Substitutions in a Minibinder Against the Glycerol Uptake Operon Antiterminator

The target was the glycerol uptake operon antiterminator regulatory protein from Bacillota.

Target sequence: MKKKIIQMMEDNPLIAAINSKRSFEKALTCESDIIFVLYGDVCSIVDIVDRLKEAGKIVMVDVDLIDGLATKETAVDYLKRATRADGIISSKSILLRAANARGLFTVHRFFLIDSKSYHNLPKQLGTSKADVVEVLPGAMPKVLSWVQDVVDVPIIASGLVCDKELVMTALQAGAVAISTTNMDVWEI

Starting binder sequence: FSAEDTKELIKMAEDMVIESGNKNMLRQLIDILEERAKEEDDEGLKEFIRSVIKRLEEKLEEIEAEE

Computed backbone of the complex, before any changes:
């Protein structure tokens, strides 16, 4: 199951990240297989996920970004029980471990802005035991090279990627997939 | 990481977080940058970080005003 999701990333590496109703509507028909849900609230998230699942998508919900959910394991329980989400995105190791224990796919999101965050990355990932890491910003070849030296899991590069050349450069540098909110890039 | 690399990474993170429009993501980056500015000895880089924090705070205020 988790291996199959990683294979889907390798086969179709553009992940549509949605942050609005407009991007949600576009994601229902986009060519991406995997959708990152970066907005919503406790009232709307069930319908958002259900409609994406009905469109045949693999759905990851960023639990940190859903309004009305506390930073508690019960937020993960809620998403597992109330939605058909395939996985959870979080910056918080406790939520990622809770998601792992419940059989959900796990994406550990990191802000990578300096040497300190870089050196903290493997320690925090070791605590979370996430299936993959997402780095923000990550669509630079040298950033991907640095992260590859310190992690043993696939790397998702996150960025405001504006063209195919940047996508290809990130994939060539070792990213398994690219996550972007730029709807223009979803079609390349 | 050079100071130039750090500035580039921070600017890219700013752009991504502003585009997200999410209050929690804005707060997360602001908190990270505030701690980073406290630890920085280079006044030029410290001033750069503070300018990014200001723009992130302006965006956060914008979103909160619409609520």

All structures and binding outcomes described here were predicted by computation, and none was measured.

1. F1L/D5N/M16I left computed binding about level with the starting design, which remained the reference for comparison. At the binder's N-terminus, L1 kept a backbone hydrogen bond to target S115 but lost contact with Y118. In helix 1, N5 replaced a salt bridge to target K142 with a hydrogen bond, and I16 covered the same target patch as methionine, except for S158.

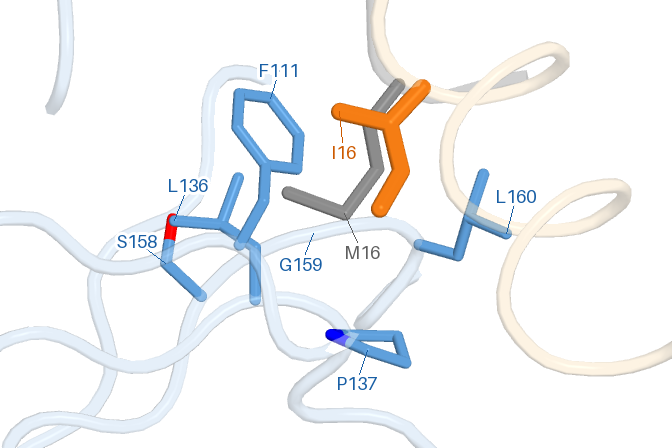
M16I beside target L136, P137 and L160, with the old side chain gray, the new one orange and target residues blue. In every panel, a dashed line is a polar contact in that particular model; only those that persist from model to model count as bonds in the text.

2. N24H raised computed binding and was carried into the reference. The asparagine, early in helix 2, had hydrogen-bonded to the backbone of target D64. Histidine stayed against target L65 and bonded to D67 instead, while binder K23 gained a salt bridge to that same aspartate. Better engagement of this acidic loop residue probably accounted for the gain.

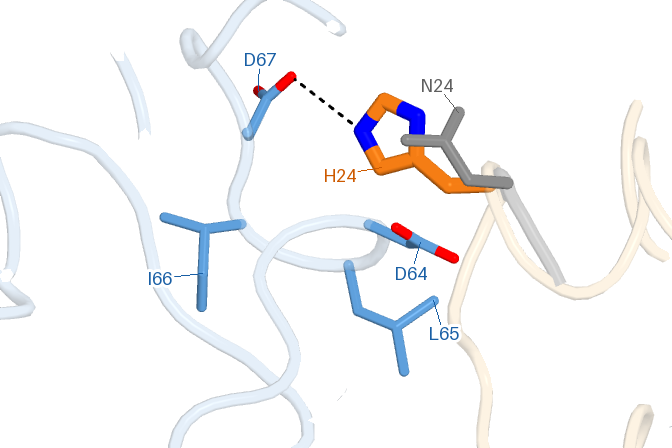
N24H beside target D64, L65 and D67.

3. M25Y was computed to be unfavorable. In helix 2, methionine lay against target L65 and R109, and tyrosine kept these neighbors while also reaching F111 and L136. The added contacts did not explain the decline, although a rigid ring with a polar hydroxyl may have fitted less well than a flexible nonpolar chain.

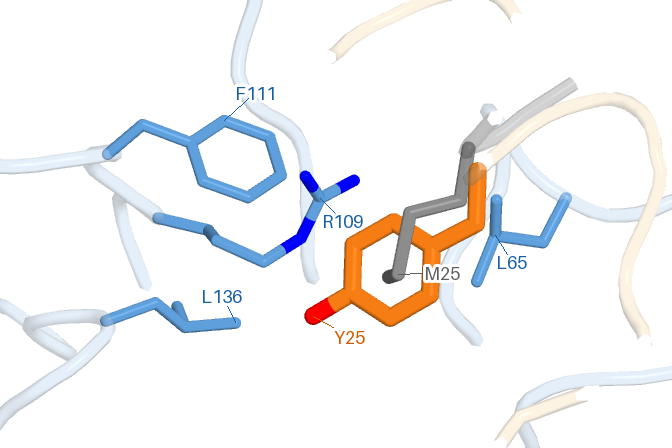
M25Y among target L65, R109, F111 and L136.

4. With M25Y/Q28M/L29F, all in helix 2, computed binding went down. Binder Q28 had hydrogen-bonded to target D64, S91 and R109, whereas methionine merely rested against D64. Binder F29 added target I113 to leucine's contact with F111. The lost hydrogen bonds were a plausible cost, but M25Y had been unfavorable alone, so the blame could not be apportioned.

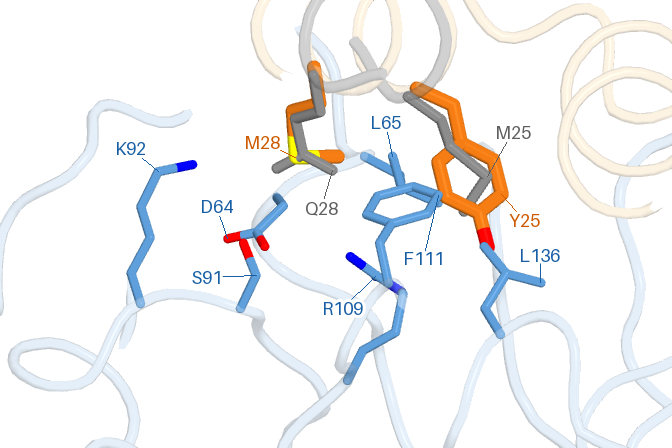
Q28M and M25Y near target D64, L65, S91, R109 and F111.

5. H24K/Q28W/I32W sent computed binding sharply down. Binder K24 only grazed target D67, giving up histidine's hydrogen bond and its contact with L65. Binder W28 leaned on target F111 in place of glutamine's polar network, and binder W32 lay against target I113 and D114, no longer reaching F111. Helix 2 thus lost hydrogen bonds while taking on bulky rings, and either change could have contributed.

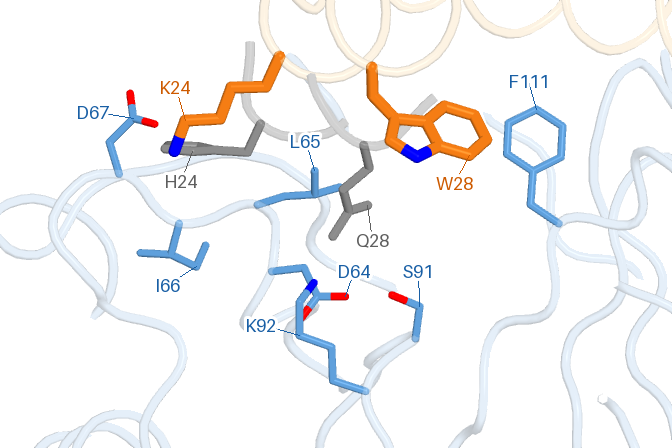
Q28W and H24K near target D64, D67, S91 and F111.

6. T6W/A13Y/E39Y was computed to be strongly unfavorable. The small helix 1 residues T6 and A13 had scarcely reached the target. Their replacements both met target L112 and I113, and binder Y13 hydrogen-bonded to the backbones of target L112 and L136. However, binder F1 lost its hold on target D114 and S115, and E39Y removed a helix 2 salt bridge to target K116. The large rings may have gained their contacts by displacing the start of helix 1.

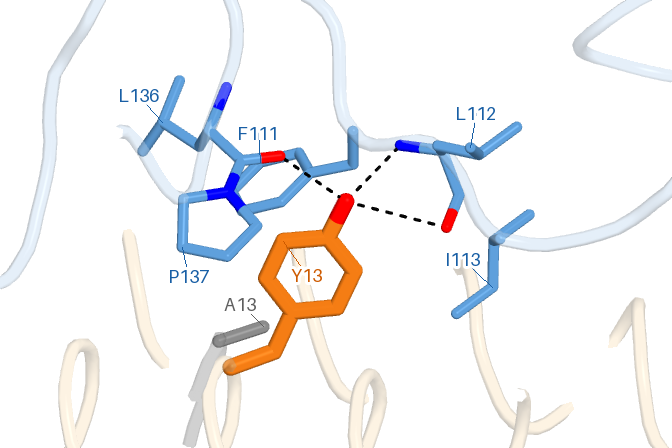
A13Y among target F111, L112, I113, L136 and P137.

7. Computed binding fell with L9A/M12Q/Q28K. In helix 1, A9 still touched target I113 and also met P137 and M140, while binder Q12 kept target P137 but exchanged M140 for A139. Binder K28 lay against target F111 without glutamine's hydrogen bonds. Either that loss or the polar amide in a nonpolar patch could have been costly, though this trial did not separate the substitutions.

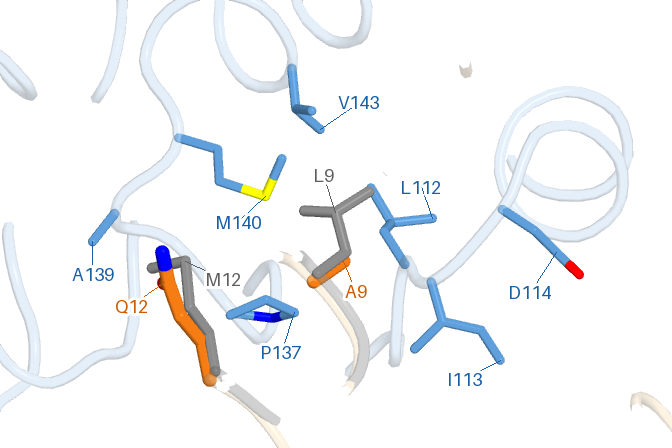
L9A and M12Q near target I113, P137, A139 and M140.

8. L9A alone made little difference to computed binding, and the reference kept leucine. Alanine retained the contact with target I113 and added P137 and M140, while binder F1 gained target I113 and V143. The helix apparently settled around the smaller side chain, which pointed to M12Q, Q28K or both as the source of the decline in trial 7.

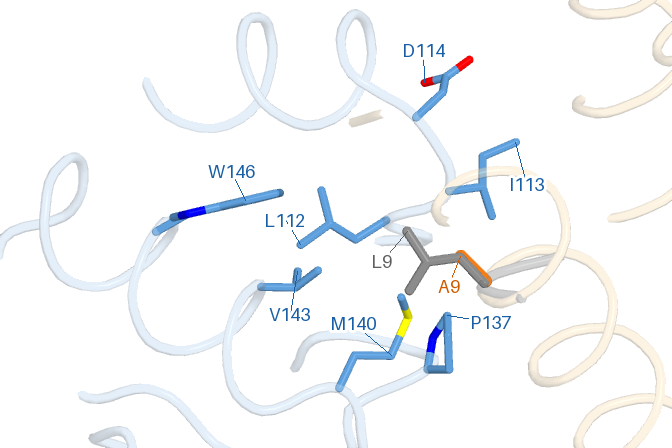
L9A facing target I113, P137 and M140.

9. D5E/M16I/Q28D lowered computed binding. Binder E5 preserved the salt bridge to target K142, and binder I16 kept most of methionine's contacts. Binder D28 formed a salt bridge with target K92, but it lost glutamine's hydrogen bonds and put a negative charge beside target D64. Position 28 was therefore the likeliest cause, although it was not isolated.

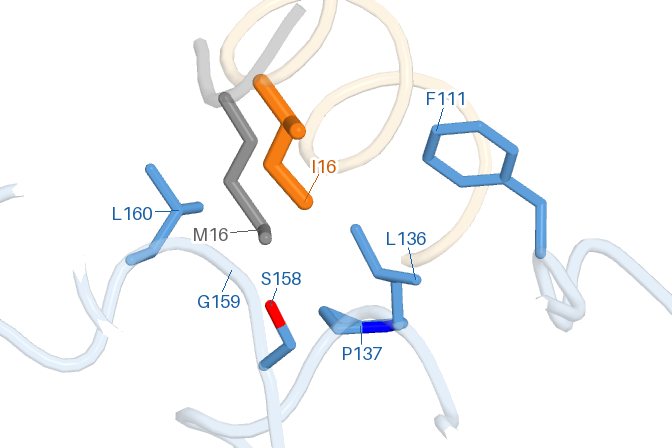
M16I among target F111, L136, P137 and L160.

10. With D5P/E19P/H24Q, computed binding dropped steeply. Binder Q24 kept the contact with target L65 and the hydrogen bond to D67, although binder K23 lost its salt bridge. The prolines removed the link from binder D5 to target K142 and the contact of binder E19 with target L160. Proline lacks the backbone NH used in helical hydrogen bonding, so distortion of helix 1 may have added to these losses.

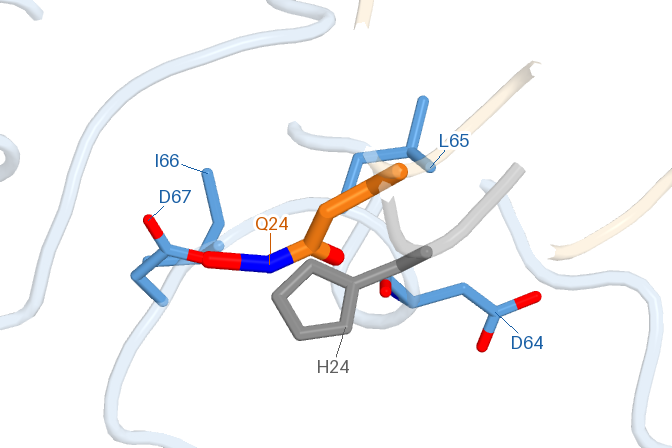
H24Q beside target D64, L65 and D67.

11. L9D was computed to be highly unfavorable. Aspartate still touched target I113, but contacts disappeared elsewhere, including those of binder M16 with target S158 and binder M25 with target R109. Since alanine had been tolerated here, reduced size was an unlikely cause. More probably, the carboxylate paid a heavy price for leaving water to face a nonpolar surface.

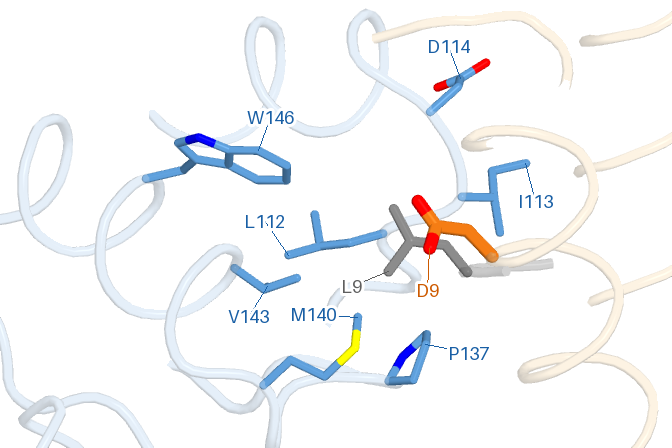
L9D facing target I113, P137 and M140.

12. A13V/L29F/I32L was computed to be favorable, and these substitutions joined N24H in the reference. Binder V13 sat against target F111 and P137, where alanine had hardly reached the surface. In helix 2, F29 extended from target F111 to I113, and binder L32 kept isoleucine's contacts with both. Binder L9 also gained target P137 and M140. Fuller hydrophobic packing probably explained the gain, but no single substitution could be credited.

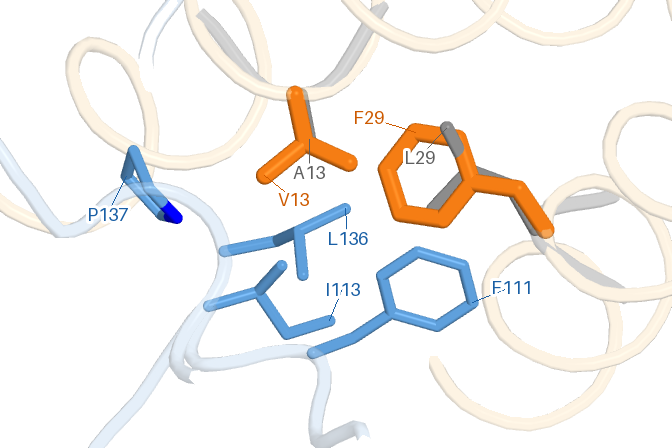
A13V and L29F near target F111, I113 and P137.

13. M12L left computed binding essentially unchanged and was not retained. Leucine met target P137 and M140 just as methionine had, although binder L9 lost touch with M140. This helix 1 position appeared to accept either nonpolar side chain.

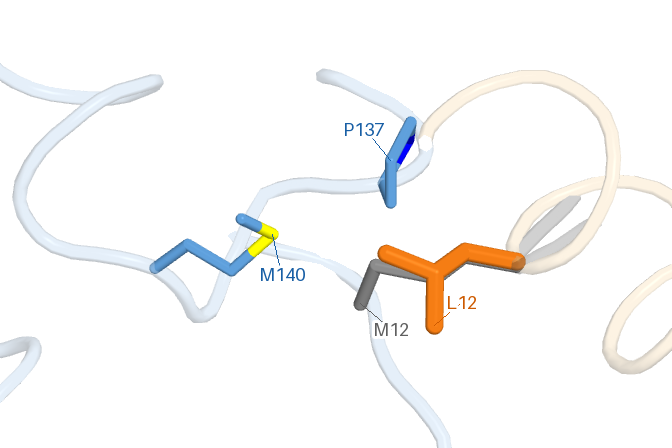
M12L beside target P137 and M140.

14. Computed binding went far down with M16I/Q28K/D31A. Binder I16 again lost target S158, while binder K28 kept a hydrogen bond only to target S91 and approached the positively charged K92. Binder E19 also lost its backbone hydrogen bond to target N19. Position 31 in helix 2 made no lasting contact with the target as either residue, so any effect of D31A was presumably indirect.

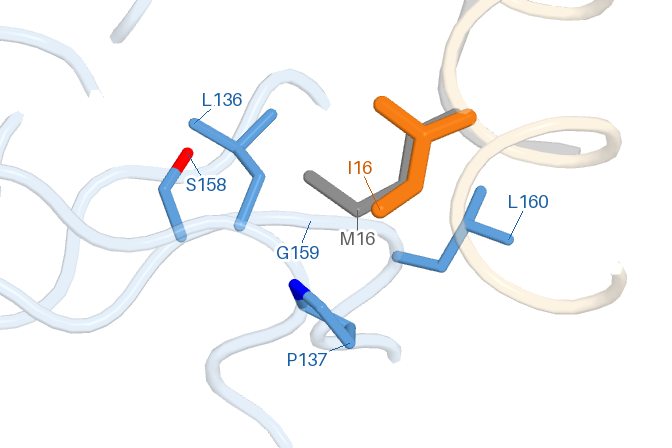
M16I near target L136, P137, S158 and L160.

15. M16D was computed to be roughly neutral, and the reference kept methionine. Aspartate stayed against target L136 and G159, lost P137 and S158, and hydrogen-bonded to the backbone of L160. That bond may have offset the lost nonpolar contact, a compensation that aspartate had not found at binder position 9.

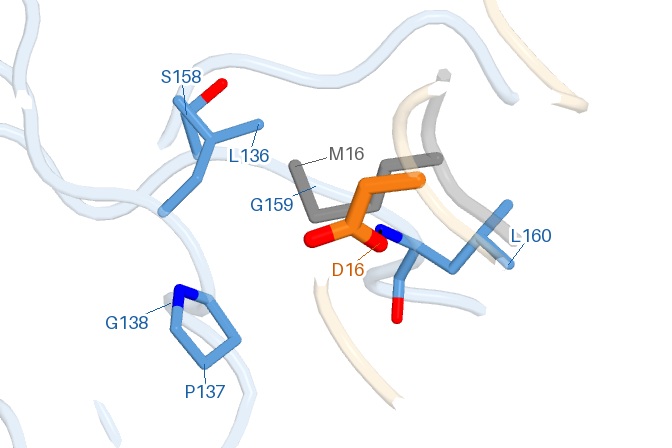
M16D near target L136, G159 and L160.

16. Q28K alone brought computed binding down. Lysine kept the hydrogen bond to target S91 and touched F111, but it lost the bonds to D64 and R109 and placed its charge near K92. Glutamine's neutral amide, which both donates and accepts hydrogen bonds, probably suited this site of mixed charge better. The decline was smaller than in trial 14, suggesting that the accompanying substitutions had added to the cost there.

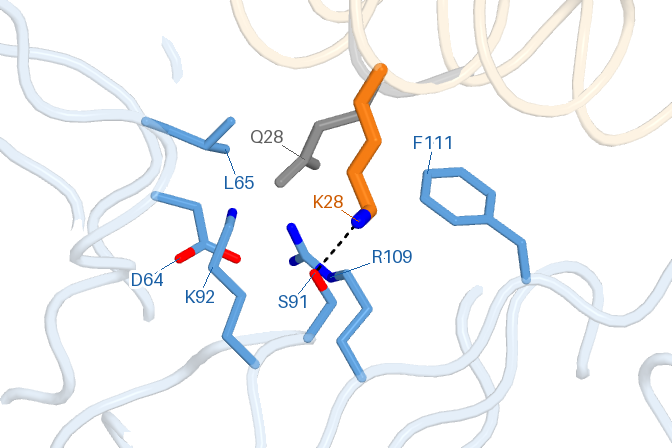
Q28K among target D64, S91, K92, R109 and F111.

The best design was the reference established in trial 12. It carried A13V/N24H/L29F/I32L, and its computed binding was far above that of the starting design, with a confidently predicted interface.

Final binder sequence: FSAEDTKELIKMVEDMVIESGNKHMLRQFIDLLEERAKEEDDEGLKEFIRSVIKRLEEKLEEIEAEE

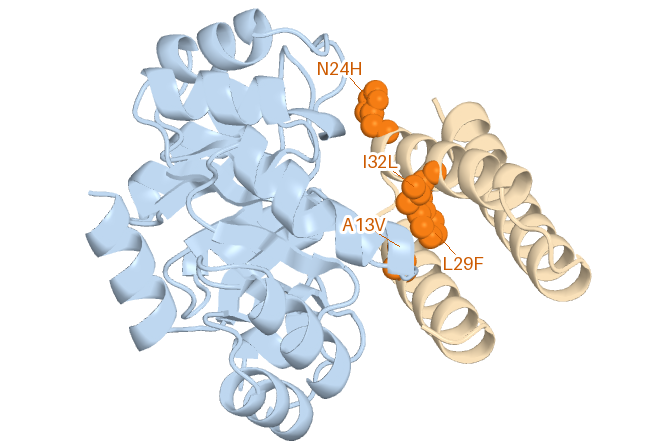
The final complex, with the target pale blue, the binder pale orange and the side chains of A13V/N24H/L29F/I32L as orange spheres.

The predictions favored a binder that covered target F111, I113, P137 and M140 with closely fitting nonpolar side chains. Binder L9, I10, M12, V13 and V17 supplied these from helix 1, and F29 and L32 from helix 2. There was some latitude: position 9 accepted alanine, position 12 accepted leucine, and nearby position 16 tolerated even an aspartate that could bond to the target backbone.

Around this core, the predictions favored specific polar partners. Binder H24 and K23 engaged target D67, and binder Q28 linked target D64, S91 and R109. Every design that replaced this glutamine had lower computed binding, although only lysine was tested alone. The best design also kept binder F1 against target S115 and W146, along with salt bridges from binder D5 and E8 to target K142, binder R36 to target D114, and binder E39 to target K116.

The predictions argued most directly against aspartate at binder position 9, tyrosine in place of methionine at 25, and lysine at 28. Combined substitutions also cautioned against prolines in helix 1 and large aromatic rings at positions 6, 13, 28 and 32. Overall, they favored modest additions of nonpolar bulk that left the surrounding hydrogen bonds and salt bridges intact.